# Mutating a minibinder against a tRNA-specific adenosine deaminase

The target is the tRNA-specific adenosine deaminase of an unclassified Candidatus Xiphinematobacter.

Target sequence: MANKVVHGRNIPVEGTGVRSSPYLSMVGQMLDRYFMGEALRQARKALDLEEVPVGVAIVRREVVIARAHNQVEVLGDATAHAEILAIRQAEYMIGDWRLTDCVLYVTKEPCPMCAGAMVQARLSQVVFGCPDPSSGGAGGRVNLLQMPGRNHHCKIVAGVRNAECRRLLKKFFSNRRRPSV

Starting binder: DEDEEEDKKDKKMLYKLAKKLIKKYKSGGGDKEAKKETKKALRALIIMFSSYGNDKKLKRAIEEILEQ

Modelled complex:
Amino acid sequence: MANKVVHGRNIPVEGTGVRSSPYLSMVGQMLDRYFMGEALRQARKALDLEEVPVGVAIVRREVVIARAHNQVEVLGDATAHAEILAIRQAEYMIGDWRLTDCVLYVTKEPCPMCAGAMVQARLSQVVFGCPDPSSGGAGGRVNLLQMPGRNHHCKIVAGVRNAECRRLLKKFFSNRRRPSV
Amino acid sequence: DEDEEEDKKDKKMLYKLAKKLIKKYKSGGGDKEAKKETKKALRALIIMFSSYGNDKKLKRAIEEILEQ
């Protein structure tokens, strides 16, 4: 049985003449875009605070249970990435460190630190916007979400609302290129 | 701006798909498995009406199907 990814969502394709509903696939892609919208709203808050504009939403059974944005500068904490903060909120919200029925939406491909945390927290799926080929931990530089031999793997959906996610990052870094007196 | 155009596309797709699924459900006859799959798609789709959908009649039509 072959799996394929369409618009960054892994959708099974049956080889026996039994088909998945095309409408379920389309609605699933629309839901990923919808929940990435929540993450984008968080990323915009980070931009307004002059933080790297990365935002996260964690969803359990189609309900957003955690929202966070990057706060490294505000908190003086190198590990205060949106993903780490959102994972902690979700764990507190459900009363369990295991997020086994949760999906994490993040506007930028998670770094290796955050990818490790996602596996540790047993997230079922990670959906990200803008890929990070040079430094990413979810398939860009390395893939820590699906390492062979680990006792847990996260499903990956990449590139959801990529252009919008990239625009926020470009806006942040272009302000840094302006000359100073 | 480009973000607003993406939202308009998503809203248009939401309405188009919702109307198509409602029609499919009502015209599906006695095929219980097809109706079950259509109903599952409508259940997932209605989640987005809190942000994208302003059409209360369309949302209500979906809710009536889901209550059956």

All structures and binding outcomes here are computed predictions, and none has been measured.

## E6D/I47M/M48R

In the starting binder, our first reference, E6 on helix 1 forms a salt bridge with target R33. On helix 2, I47 rests against target L31 and E62, and M48 against target M30, L31 and Y34.

One would expect this mutant to bind far more weakly, so the reference stays. It has no reliable pose from which to read contacts. Putting charged R48 into a hydrophobic patch is a plausible cause, though the three mutations cannot be separated.

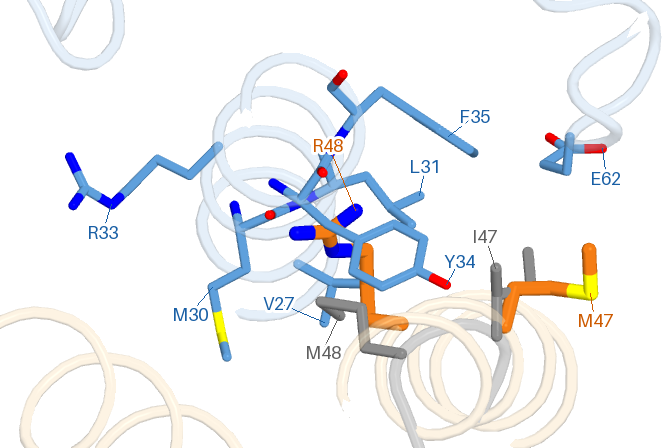
M48R and I47M overlaid on the reference pose near target M30, L31 and Y34, with old side chains gray, new ones orange and target residues blue. Dashes in these pictures mark polar contacts in a single prediction; the description keeps to bonds found in a majority of the models.

## E2P/A44L

Binder E2, in the N-terminal loop, forms a salt bridge with target R167. A44, on helix 2, only grazes target V27 and L31.

The pair is predicted to stabilize the complex and becomes the reference. P2 still touches R167, without the salt bridge, while L44 reaches target L31 and E62. Leucine probably fills space that alanine left empty.

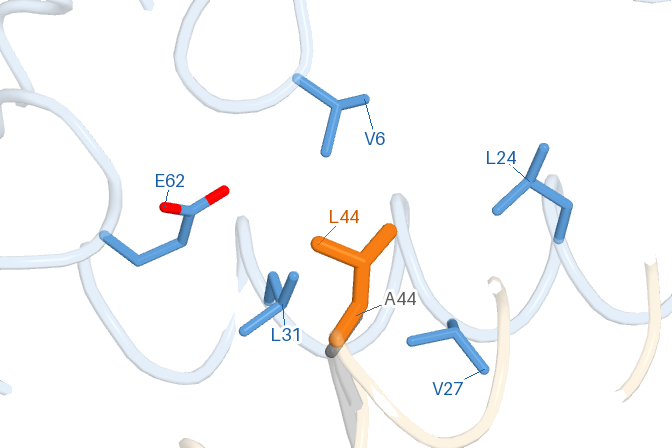
A44L beside target V27, L31 and E62.

## P2E/L17F/K40E

Binder P2 touches target R167, L17 on helix 1 lies against target Y23 and M26, and K40 on helix 2 meets target L24.

The modelled complex appears as stable as the reference, which is kept. E2 regains its salt bridge, F17 adds target V27 and M30, and E40 still meets L24. Extra contacts need not improve a prediction.

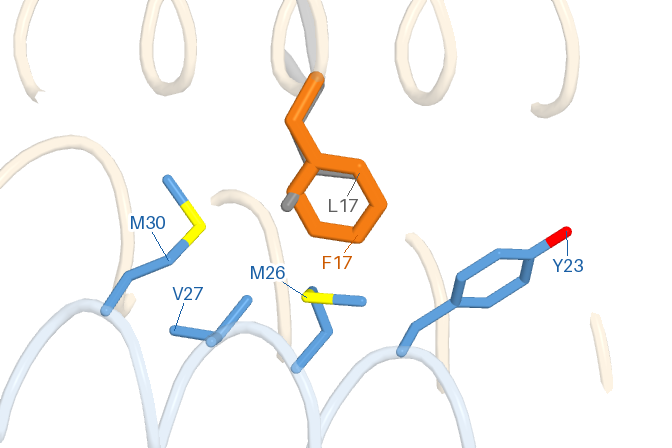
L17F among target Y23, M26, V27 and M30.

## L14I/L21D/L45I

Three binder leucines change: L14 sits against target M30, L21 against target Y23, and L45 against target V27.

Of the two designs, the reference is the better predicted binder and stays. Both isoleucines keep their partners, and D21 hydrogen-bonds to Y23. However, binder K20 and K24 lose Y23, and binder K40 loses target L24. A carboxylate may suit this aromatic surface poorly, even with a hydrogen bond.

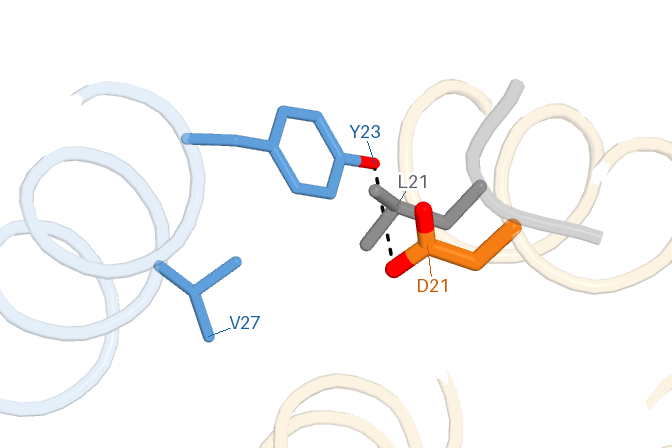
L21D beside target Y23 and V27.

## L14V/A41I

Binder L14 contacts target M30, and A41 on helix 2 nestles against target Y23 and L24.

One would expect equally tight binding, and the reference is unchanged. V14 only brushes M30, and I41 contacts Y23 alone. Binder L17 moves from target M26 to M30, perhaps making up for the shorter valine.

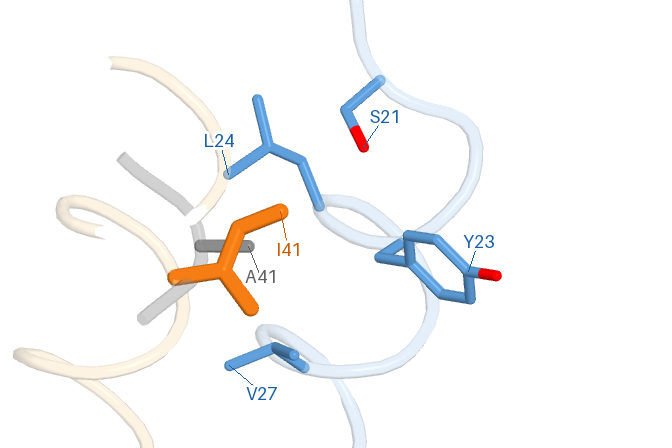
A41I near target Y23 and L24.

## D3P/L14V

Binder D3, in the loop, forms salt bridges with target R44 and R167 but lies near the like charge of target E164. L14 again starts against target M30.

These mutations leave predicted stability unchanged and are not kept. P3 gives up both salt bridges and V14 hardly reaches M30, although binder D10 now does. Relief from repulsion by E164 may offset the lost attractions.

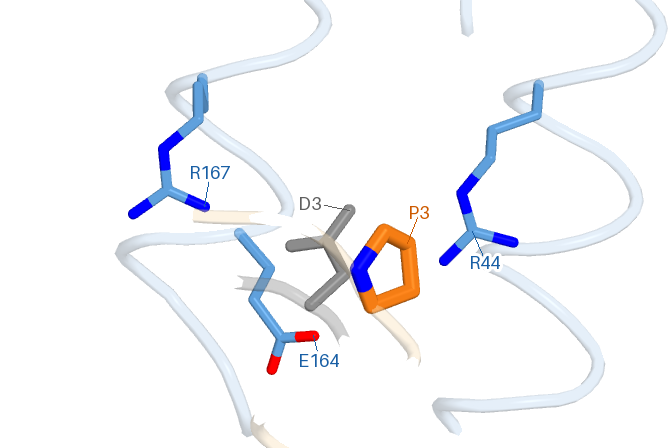
D3P near target R44, E164 and R167.

## E6T/D10E/Y52H

Binder E6 and D10 both pair with target R33, and E6 also lies against target E164. Y52, on helix 2, leans on target Y34.

The computed complex appears as stable as before, so the reference holds. E10 keeps the R33 salt bridge, while T6 loses both that attraction and the E164 repulsion. H52 leaves Y34, and binder S50 loses its hydrogen bond there, suggesting these edge contacts are dispensable.

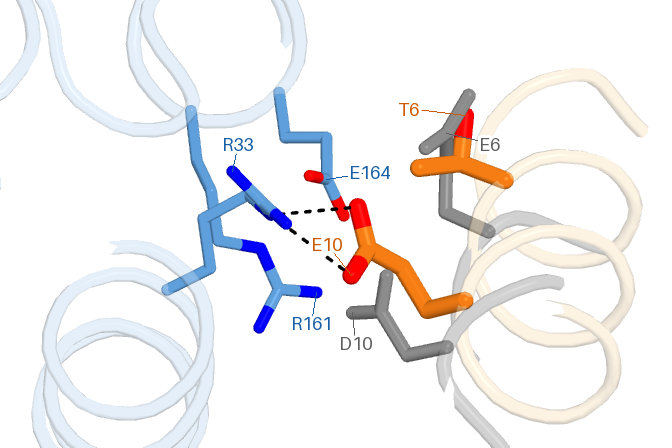
D10E and E6T near target R33 and E164.

## M13Y/L17F/L44E

On binder helix 1, M13 contacts target M30, and L17 contacts target Y23 and M26. L44 sits against target L31 and E62.

The prediction favors the reference, which remains. Both new aromatic rings gain contacts, but E44 loses L31 and brings a negative charge close to E62. Since L17F appeared in a neutral mutant, this repulsion is the likelier cause, though Y13 may contribute.

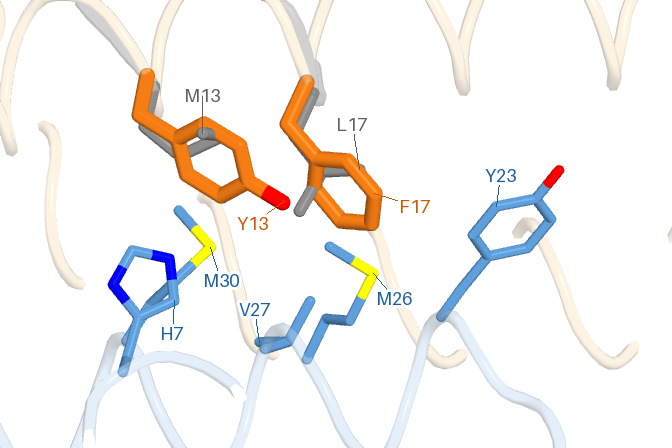
L17F and M13Y against target Y23, M26, V27 and M30.

## D3P/D7E/I62V

Binder D3 pairs with target R44 and R167, and D7 on helix 1 with target R161. Binder I62, on helix 3, has no lasting contact with the target.

One would expect the same affinity, and the mutant is set aside. P3 touches R44, binder P2 loses R167, and V62 stays clear of the interface. E7 preserves the R161 salt bridge, so either acid seems to serve.

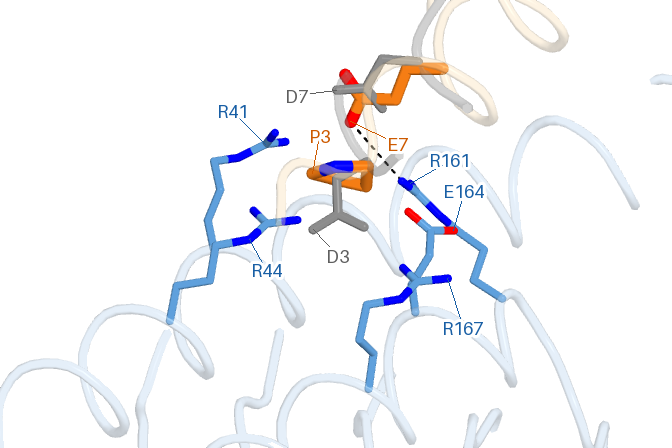
D3P and D7E near target R44, R161 and R167.

## D7P/L44Q

Binder D7 supplies the salt bridge to target R161, while L44 covers target L31 and E62.

The pair is predicted to destabilize the complex and is dropped. P7 loses the salt bridge, and proline may also disturb helix 1. Q44 retains L31 and hydrogen-bonds to E62, but a polar amide may be a poor substitute for leucine. Either mutation could be responsible.

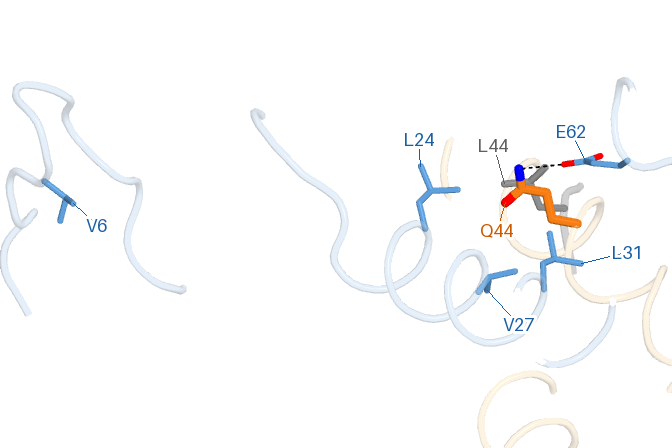
L44Q beside target L31 and E62.

## E37V/L44V/S50R

On binder helix 2, E37 grazes target S21, L44 contacts target L31 and E62, and S50 hydrogen-bonds to target Y34.

The modelled complex appears less stable than the reference, which stays. V37 gains target L24, V44 touches target V27 and L31 but not E62, and R50 scarcely meets Y34. Valine may be too short at 44, or arginine awkward at 50.

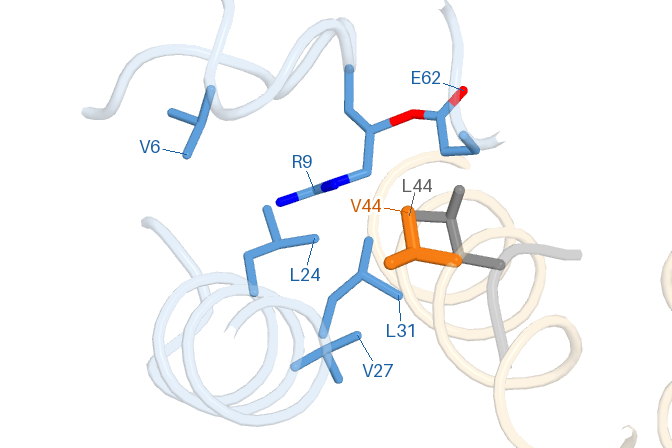
L44V near target V27, L31 and E62.

## M13F/L21M

Binder M13 lies against target M30, and L21 against target Y23.

Neither design is the better predicted binder, so the reference continues. F13 keeps M30, while M21 keeps Y23 and adds target V27. Binder L14 and K20 lose their contacts as D10 gains M30. Flexible, nonpolar methionine seems an adequate stand-in for leucine.

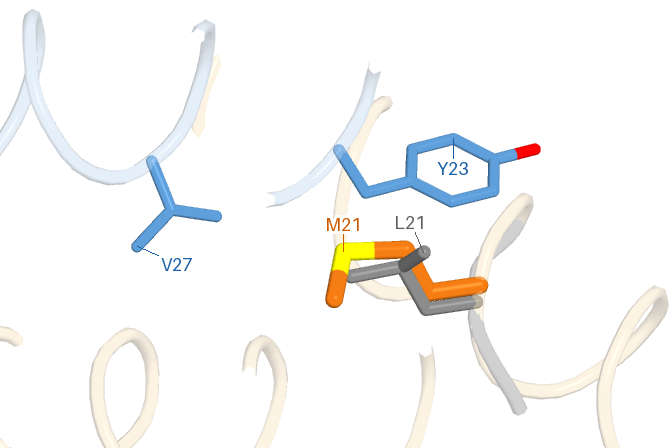
L21M beside target Y23 and V27.

## D3S/D7W/L21F

Binder D3 forms salt bridges with target R44 and R167, D7 forms one with target R161, and L21 contacts target Y23.

One would expect far weaker binding, and the reference is retained. All these salt bridges disappear, and W7 finds no stable partner. F21 keeps Y23, but binder K24 loses it. Earlier mutants tolerated losing D3, which points toward the lost acid at 7 or the bulky ring at 21.

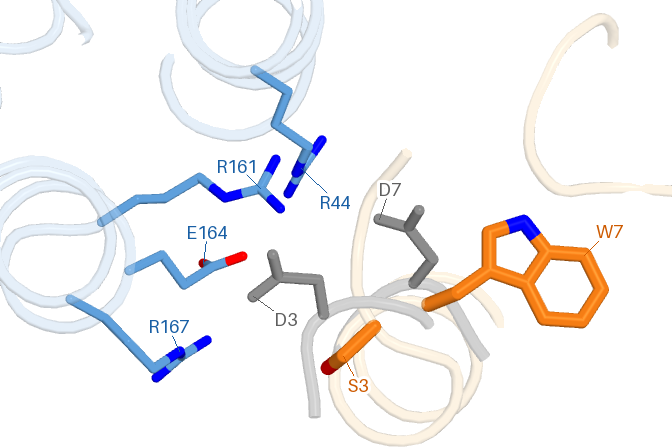
D3S and D7W near target R44, R161 and R167.

## E4T/A34K/S51G

Binder E4, in the loop, and A34, on helix 2, make no consistent target contact. S51 touches target Y34 and hydrogen-bonds to it.

Together the mutations are predicted to stabilize the complex, giving a new reference. G51 hydrogen-bonds to Y34 through its backbone, T4 brushes target R44, R161 and E164, and K34 stays off the target. Binder D3 loses both its R167 salt bridge and its E164 repulsion. Glycine may allow a closer approach, but the contacts do not settle the cause.

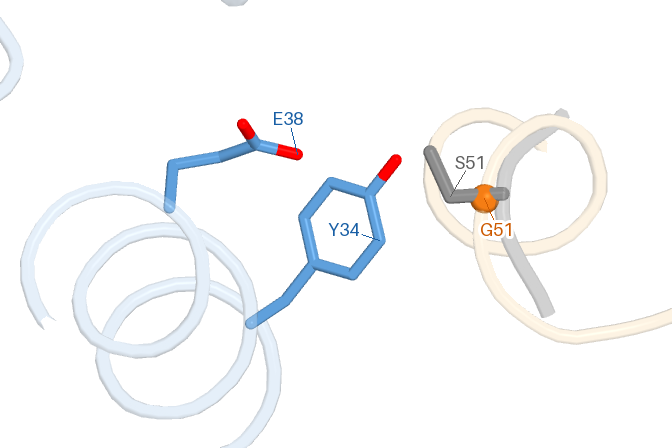
S51G near target Y34 and E38.

## L14E/L21E

Binder L14 and L21 rest on target M30 and Y23, respectively.

The computed complex appears far less stable, so the reference stands. Both glutamates still touch those partners, but the pose shifts, and binder D10, M13 and K20 lose packing contacts. Stripping water from two charges on a largely nonpolar face is probably costly.

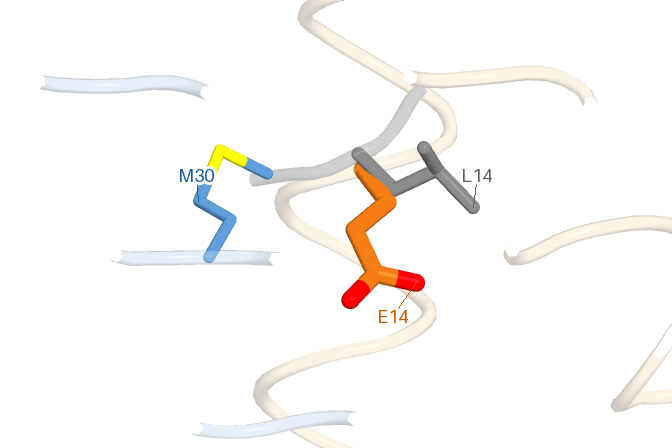
L14E beside target M30.

## Y15E/K40E/L44I

Binder Y15, on helix 1, has no regular target partner. K40 touches target L24, and L44 touches target L31.

The prediction favors neither design, and the reference is kept. E15 stays off the target, E40 adds a salt bridge to target R9, and I44 contacts target R9, V27 and L31. Losing the G51 hydrogen bond may offset these gains. Isoleucine appears acceptable at 44.

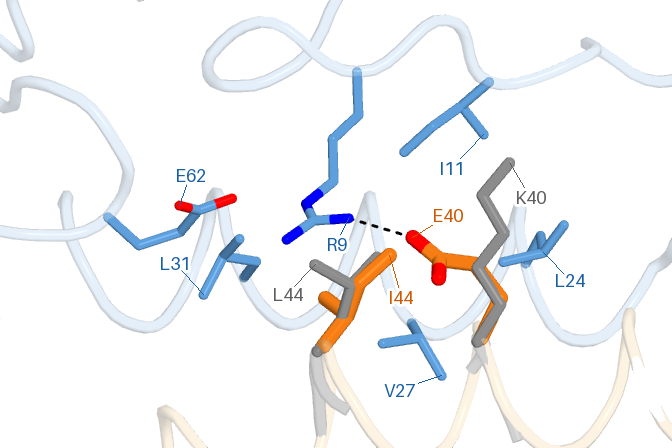
L44I and K40E near target R9, L24, V27 and L31.

## D3P/M13S/T38Y

In the current reference, binder D3 and T38 (helix 2) have no persistent target contacts, while M13 lies against target M30.

One would expect tighter binding, and the mutant becomes the reference. P3 makes no stable contact. S13 only skims M30, which binder L14 loses and L17 picks up. Y38 now rests on target Y23, an aromatic contact that plausibly helps, although it is not tested alone.

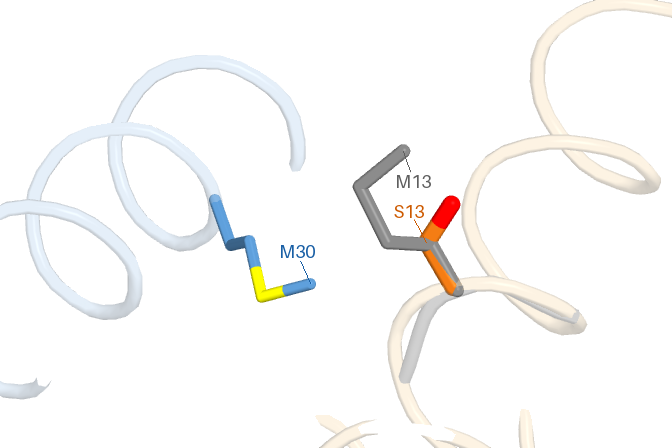
M13S beside target M30.

## What the target wants

The best design carries E2P/D3P/E4T/M13S/A34K/T38Y/A44L/S51G and is predicted to bind far better than the start, with a confidently modelled interface.

Final binder: DPPTEEDKKDKKSLYKLAKKLIKKYKSGGGDKEKKKEYKKALRLLIIMFSGYGNDKKLKRAIEEILEQ

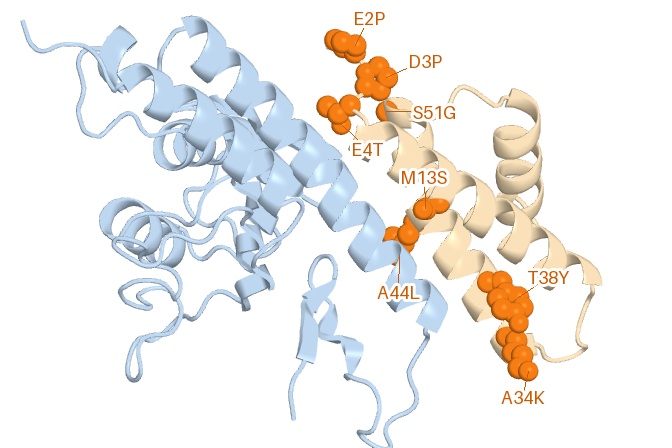
The final complex, with the target pale blue, the binder pale orange and mutated side chains as orange spheres.

The predictions favor nonpolar cover for the target's helical surface from Y23 to Y34. Binder L17, L21, Y38 and A41 surround target Y23, while L44, L45, I47 and M48 cover target V27, M30 and L31. Leucine or isoleucine suits binder position 44, and leucine or methionine suits 21. Glycine at 51 can hydrogen-bond to target Y34.

At the rim, they favor acids at binder positions 7 and 10, facing target R161 and R33. The salt bridges from binder positions 2 and 3 appear expendable.

They disfavor mutants with charges at binder positions 14, 21, 44 or 48, glutamine or valine at 44, or proline or tryptophan at 7. Each of these comes with other mutations, so the individual blame remains an inference.